The target was a putative pre-16S rRNA nuclease from an Acidimicrobiaceae bacterium, possibly a single domain of the protein.

Target sequence: MRTVALDMGDKRIGIAVSDSNGLLAVPSRVFKRGSDRLGDLRKLASELAEYDAMTVVVGLPLSLSGEIGPKAMMVLEEIELLRAELPNLAVVTHDERMSTISASRALFDAGRSSRSLRQVVDASSAAIILQSWLDANRN

The site combined strand residues (L60, A90 to T93, D95), helical residues (including L76, E80, R83 and M98) and loops (L62, I68, P87 to L89). The binder was a nanobody of 113 residues.

Starting sequence: EVQLVESGGGVVQPGGSLRLSCVASRISISGNEMAWYRQTPGNQRDWLATIMPNGVLLYADSVKGRFTVSRDNAKNTVYLQMNSLRPEDTALYYCRDLTNNYWGQGTLVTVSS

Backbone model:
């Protein structure tokens, strides 16, 4: 049973997938956002349906204090849109403060030199979210 | 078969309170992401509140400060405490296990004079 994770960025959405045993997270790809938010989410939902997964994990970017800020609220709205498009998949949240994603993003941003490297970093951020979720939800 | 059974709905005057319960059977809700939704006739189900496995509570702006989600893992139950109820809160209220993608049957809340 595979799990997919999303890092819902402003311009790009990182995608990671678990192995078939649900033990290891692997970066997969990046979905580039356009100007049509609903159209983008419908296209993303269509792509997610092809992963043969039962669960989608979405990183929730709470403030450091744990408050729901504007970015977290936008992600929650997009999650509800994805749930409407994917009625047969479980779409769950994962508190990003429970992973090292913020530190990893800062390190990757400081070392970035190309667009192709950025795409790998974005997918790796989704994998960090997914690995944190898998570790917390074993068995 | 897995079931989520809501209860505690009823008729209440504006400004009143109700506590809804959602009892799960054939699954444990411990460690699950659980949520409450509501639906008025002719409309989609609206998300209201979520309790995450790590205890984080999430609320829609429309109910923040008036509704409180909680759980009792020993009773395999999720609660929605609804205070300062308004006529626009009249709806069918659903519990949902987001982790396993199960819905309850709904319990009706009517807020009227």
């Amino acid at each position: 049973m595979r799990t997919v994770a999303l890092d819902m960025g402003d311009k790009r959405i990182g995608i990671a997938v678990s192995d078939s045993n649900g033990l290891l997270a692997v970066p997969s790809r990046v979905f580039k956002r356009g100007s049509d938010r609903l159209g983008d989410l419908r296209k993303l939902a269509s792509e997610l349906a092809e992963y043969d997964a039962m669960t989608v994990v979405v990183g929730l970017p709470l403030s450091l204090s744990g408050e729901i800020g504007p970015k977290a609220m936008m992600v929650l709205e997009e999650i509800e849109l994805l749930r409407a498009e994917l009625p047969n998949l479980a779409v769950v949240t994962h508190d990003e403060r429970m992973s090292t994603i913020s530190a990893s993003r800062a390190l990757f941003d400081a070392g970035r030199s190309s667009r192709s490297l950025r795409q790998v970093v974005d997918a790796s951020s989704a994998a960090i979210i997914l690995q944190s979720w898998l570790d917390a939800n074993r068995n | 078969e897995v079931q989520l059974v809501e209860s505690g709905g009823g008729v209440v005057q504006p400004g009143g309170s109700l506590r809804l319960s959602c009892v799960a059977s054939r699954i444990s809700i411990s460690g699950n992401e659980m949520a409450w939704y509501r639906q008025t006739p002719g409309n989609q189900r609206d998300w209201l509140a979520t309790i995450m496995p790590n205890g984080v509570l999430l609320y829609a702006d429309s109910v923040k400060g008036r509704f409180t989600v909680s759980r009792d893992n020993a009773k395999n139950t999720v609660y929605l405490q609804m205070n300062s109820l308004r006529p626009e809160d009249t709806a069918l209220y659903y519990c949902r296990d987001l982790t396993n993608n199960y819905w309850g049957q709904g319990t009706l809340v009517t807020v009227s004079s």

All structures and binding effects described here were inferred by computation rather than measured. Numbering is sequential along each chain and follows no antibody scheme. At each step, a script edited the current lead, the best design up to that point.

## Step 1: N101D

In terms of predicted binding, N101D was a large step backward from the starting design. Binder N101, in CDR3, had hydrogen-bonded to the backbone of target P87 and rested against A90, whereas the variant could not be placed reliably. Aspartate has a similar shape but cannot donate a side-chain hydrogen bond, and its charge probably suited the loop's carbonyls poorly.

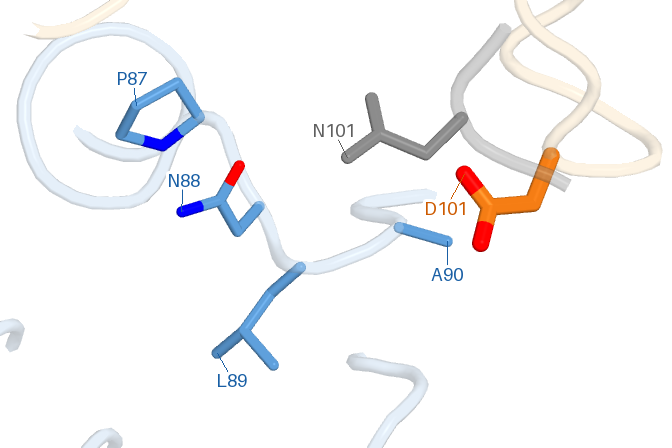
N101D, with the old side chain in gray, the new one in orange and target P87, N88, L89 and A90 in blue. Here and below, any dashes link polar atoms that lie close in one sampled model; the discussion ignores those that don't recur across predictions.

## Step 2: E33G

E33G was predicted to leave the binder holding the target far less tightly. In CDR1, E33 had formed a salt bridge with target R83, contacted V92, and hydrogen-bonded to both the backbone and side chain of T93. Glycine has no side chain to supply these interactions, which may explain why no dependable complex emerged.

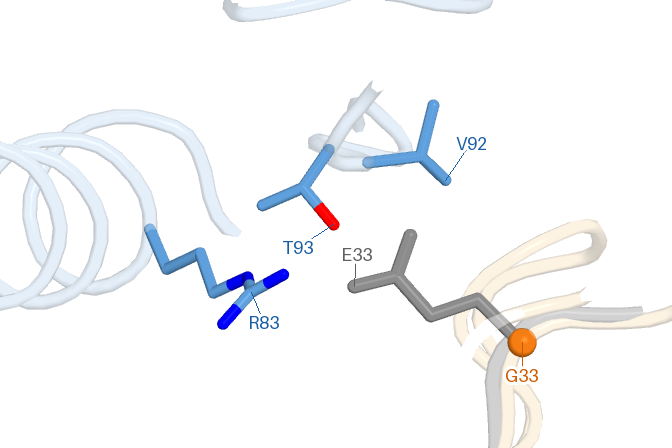
E33G laid onto the earlier pose, beside target R83, V92 and T93.

## Step 3: L98A

L98A, within CDR3, strongly disfavored computed binding. The leucine had lain against target R83, whose long aliphatic stem offers a nonpolar surface. With alanine the binding geometry became uncertain, suggesting that a methyl group was too short to cover that surface.

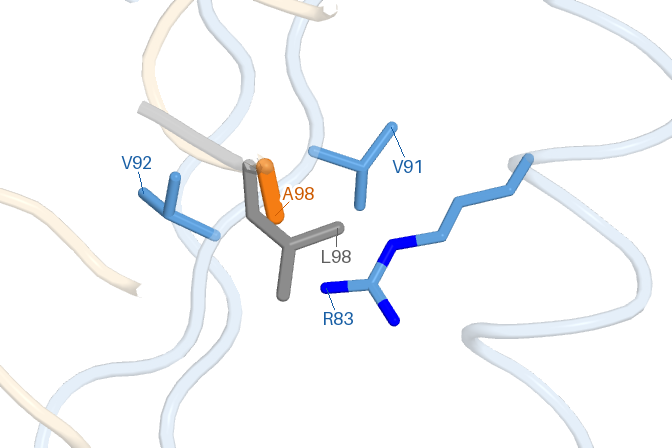
L98A superimposed on the earlier pose, with target R83, V91 and V92.

## Step 4: G31W

The CDR1 edit G31W greatly weakened predicted binding. G31 had only grazed target N137, and the variant had no reliable placement. So slight a contact did not explain the loss, although the loop may have needed glycine's flexibility or lacked room for an indole ring.

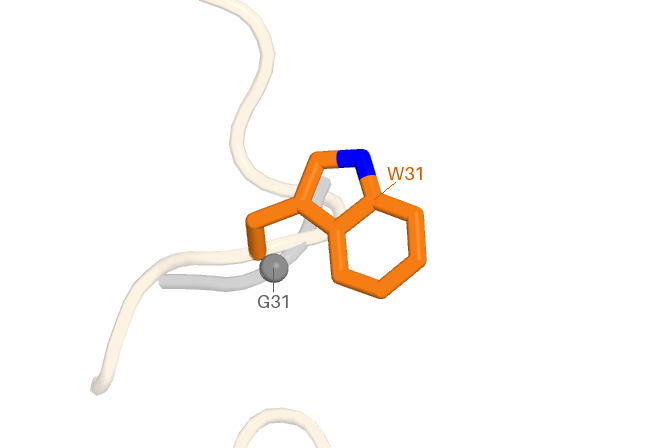
G31W laid onto the earlier pose, with no target residue near enough to be drawn.

## Step 5: N54M

In the current lead, N54M appeared highly unfavorable to modelled binding. Binder N54, in CDR2, had hydrogen-bonded to target D95. Methionine offers no comparable donor to a carboxylate, and losing this polar pairing plausibly contributed to the variant's poorly defined position on the target.

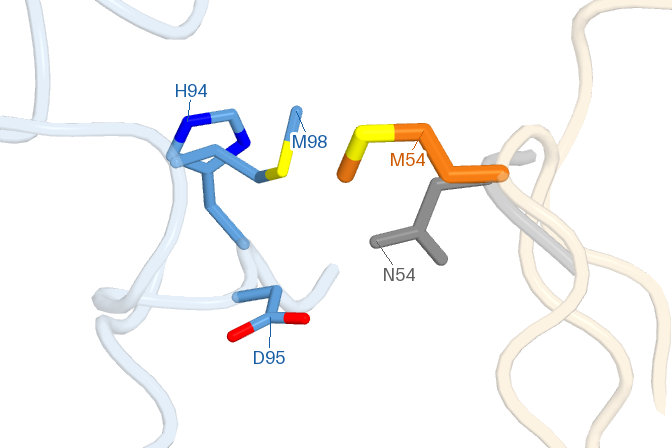
N54M overlaid on the earlier pose, near target H94, D95 and M98.

## Step 6: M52L

For predicted binding, M52L was an improvement over the current lead and was carried forward. The CDR2 methionine had lain along target T93, H94 and D95, whereas leucine only brushed L60 and T93. The lighter contact did not account for the gain. One possibility is that a shorter, less flexible hydrophobic side chain was easier to accommodate beside the target strand.

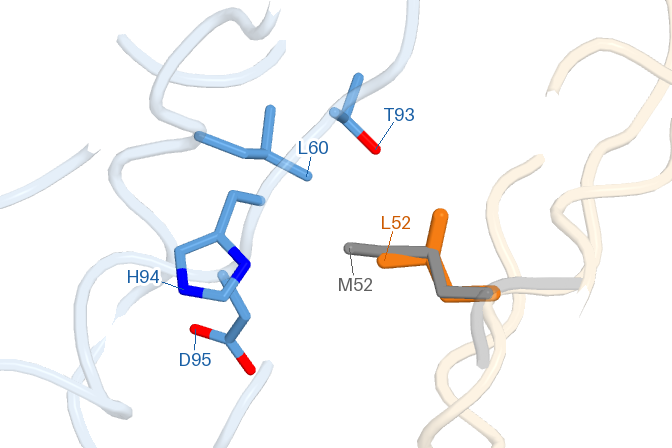
M52L with target L60, T93, H94 and D95.

## Step 7: L58Y

L58Y was predicted to leave the new lead binding much less tightly. In CDR2, L58 had nestled against target L60, I68 and L76, an aliphatic patch. The variant gave no trustworthy arrangement, perhaps because tyrosine's larger, flat ring and polar hydroxyl fitted this patch poorly.

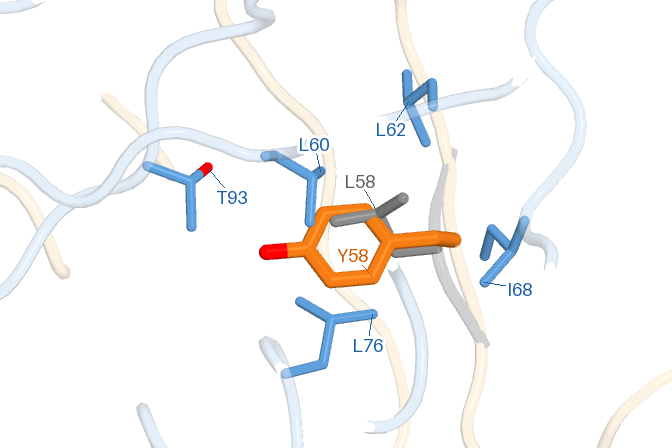
L58Y laid onto the earlier pose, among target L60, L62, I68, L76 and T93.

## Step 8: E33V

Within CDR1, E33V heavily disfavored predicted binding, and the complex became uncertain. Valine could offer nonpolar contact to target V92, but could reproduce neither glutamate's salt bridge to R83 nor its hydrogen bonds to T93. Together with E33G, this suggested that the position depended on the reach and polarity of the carboxylate.

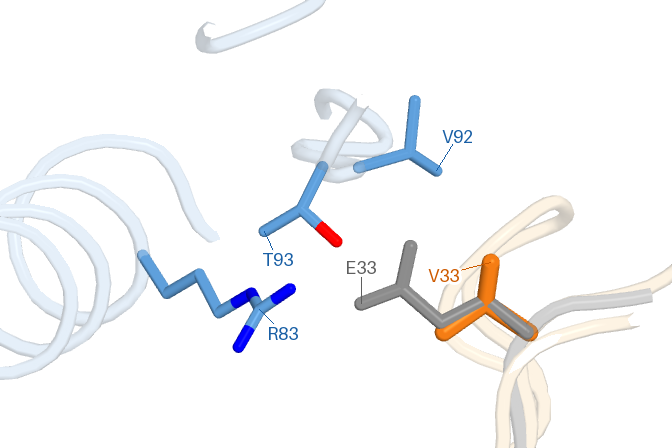
E33V superimposed on the earlier pose, with target R83, V92 and T93.

## Step 9: L98I

The CDR3 edit L98I strengthened computed binding and joined M52L in the current lead. Isoleucine kept the contact with target R83 and also reached V92, while binder L52 now sat more fully against target T93. Because leucine and isoleucine are isomers, the gain probably came from shape, with branching nearer the backbone giving a closer fit.

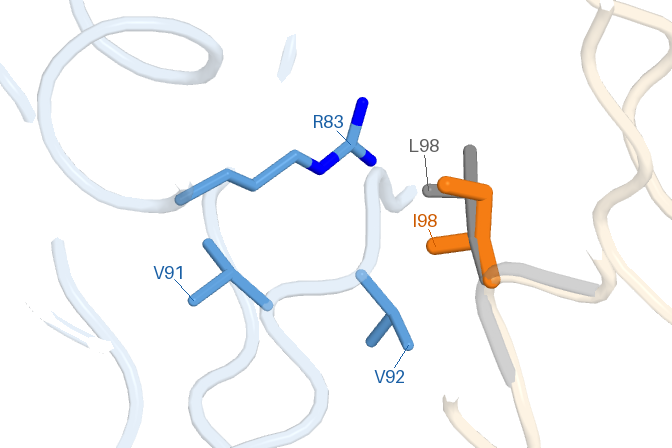
L98I beside target R83, V91 and V92.

## Step 10: N101E

Placed in the current lead, N101E seemed very unfavorable to predicted binding. Before the edit, binder N101 had hydrogen-bonded to the backbones of target P87 and L89 while touching A90, whereas the variant had no well-supported binding mode. As with aspartate, an acid probably could not replace the amide donor, and extra length brought no rescue.

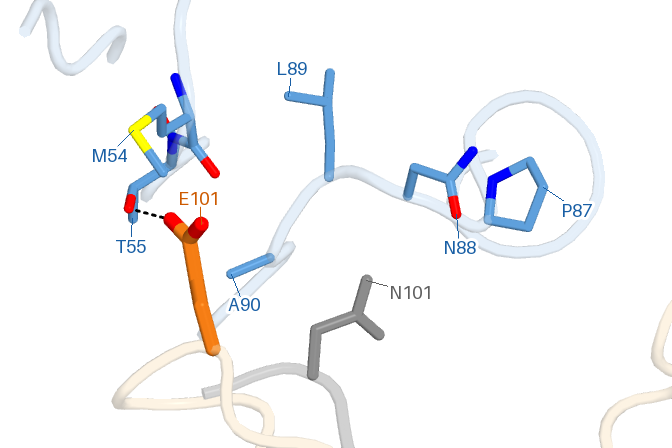
N101E with target M54, T55 and P87 to A90.

## Step 11: L58W

In terms of modelled binding, L58W was a major setback. The CDR2 leucine had contacted target L60 and I68, but the tryptophan variant could not be positioned with confidence. Since tyrosine had fared similarly, the patch appeared to prefer a compact aliphatic group to a bulky aromatic one.

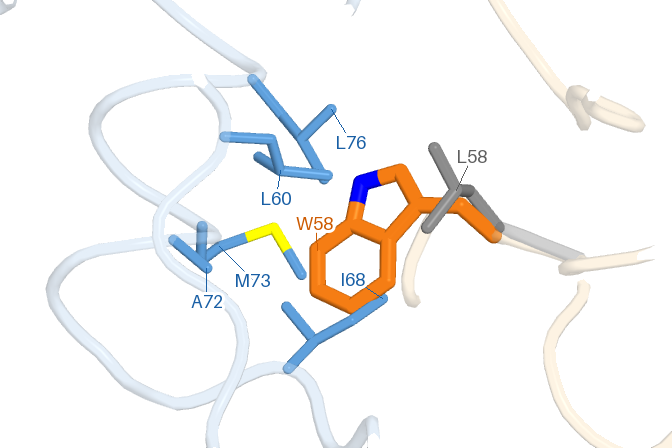
L58W overlaid on the earlier pose, with target L60, I68, A72, M73 and L76.

## Step 12: N101G

N101G was predicted to loosen binding greatly. It removed the CDR3 side chain that had met target P87, L89 and A90, leaving the binder's placement unresolved. Glycine adds no charge, so the losses at this position could not all be blamed on acidity. Their common feature, and likely cause, was the missing asparagine amide.

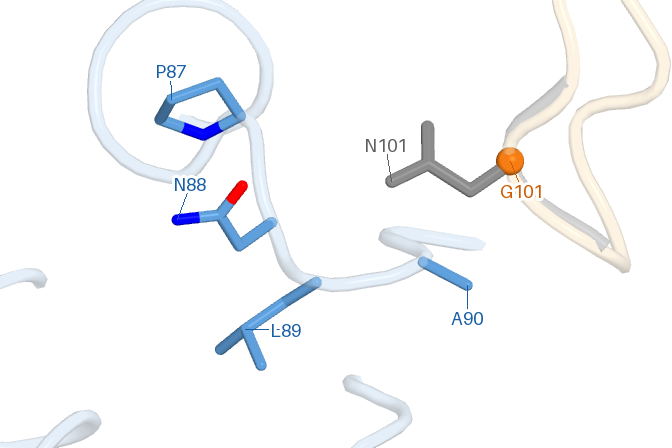
N101G laid onto the earlier pose, beside target P87, N88, L89 and A90.

## Step 13: V56N

V56N, within CDR2, sharply disfavored computed binding. Valine had made a hydrophobic contact with target L62, and no convincing complex was obtained with asparagine. A polar amide would probably have given up water there without finding a hydrogen-bond partner in the leucine side chain.

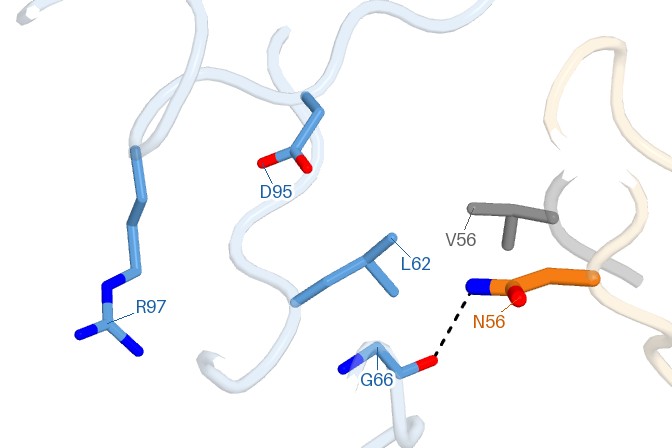
V56N with target L62, G66, D95 and R97.

## Step 14: L52A

The CDR2 edit L52A severely weakened predicted binding. L52 had rested against target T93, while the alanine variant's orientation was uncertain. Although the shorter leucine had improved on methionine, further shortening did not help, and the position seemed to need enough nonpolar bulk to reach the strand.

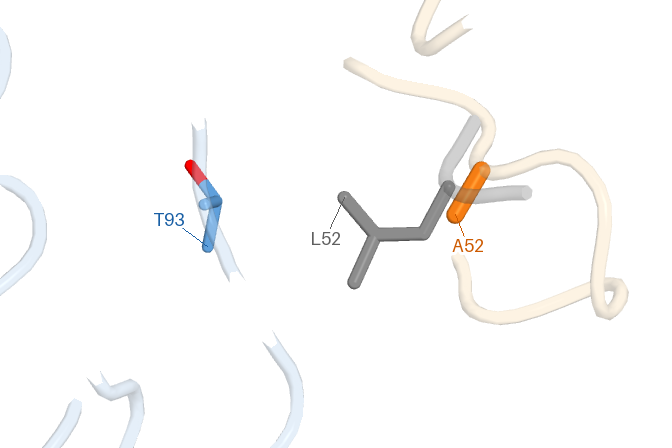
L52A superimposed on the earlier pose, next to target T93.

## Step 15: T99I

In the current lead, T99I appeared strongly unfavorable to modelled binding. This CDR3 threonine had made only glancing contact with target A90 and V92, and the variant could not be reliably located on the target. Those contacts left the loss unexplained, though added bulk or removal of the hydroxyl may have disturbed the loop.

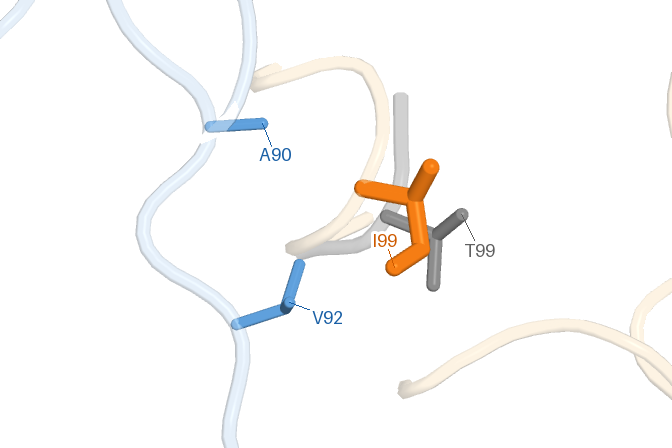
T99I laid onto the earlier pose, beside target A90 and V92.

## The final design and the target's preferences

The best design carried M52L/L98I, and its predicted binding was far better than that of the starting design, with a confidently modelled interface.

Final sequence: EVQLVESGGGVVQPGGSLRLSCVASRISISGNEMAWYRQTPGNQRDWLATILPNGVLLYADSVKGRFTVSRDNAKNTVYLQMNSLRPEDTALYYCRDITNNYWGQGTLVTVSS

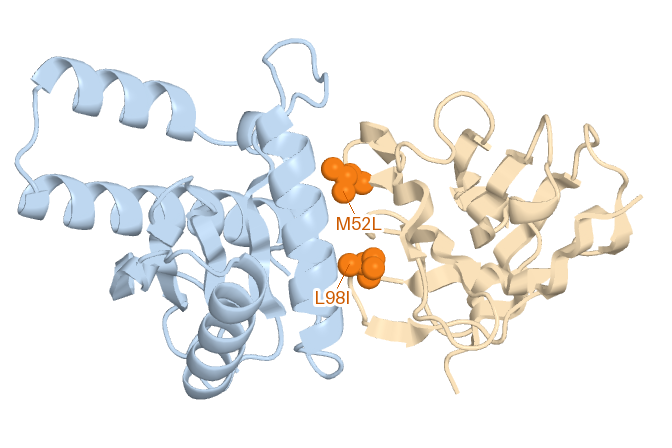
The final complex, with the target in pale blue, the binder in pale orange and the side chains changed by M52L/L98I as orange spheres.

The predictions favored specific polar partners on the binder: glutamate at 33 for target R83 and T93, asparagine at 54 for target D95, and asparagine at 101 for the backbone of target P87 and L89. Alongside these, they favored branched aliphatic side chains, with binder L52 against target T93, V56 against L62, L58 against L60 and I68, and I98 against R83 and V92.

The binder's framework also took part, with Y37 hydrogen-bonding to target E80 and R83, and W47 contacting E80. Neither was edited, nor was binder R96, which lay near the like-charged target R83, so the preferences at those positions remained untested.

The predictions argued against replacing the polar partners, putting large aromatics at binder positions 31 or 58, trimming 52 or 98 to alanine, or introducing asparagine at 56 or isoleucine at 99. Even positions with little target contact proved sensitive. Overall, the predictions favored keeping the hydrogen bonds and salt bridge intact while refining hydrophobic shape at nearly constant size.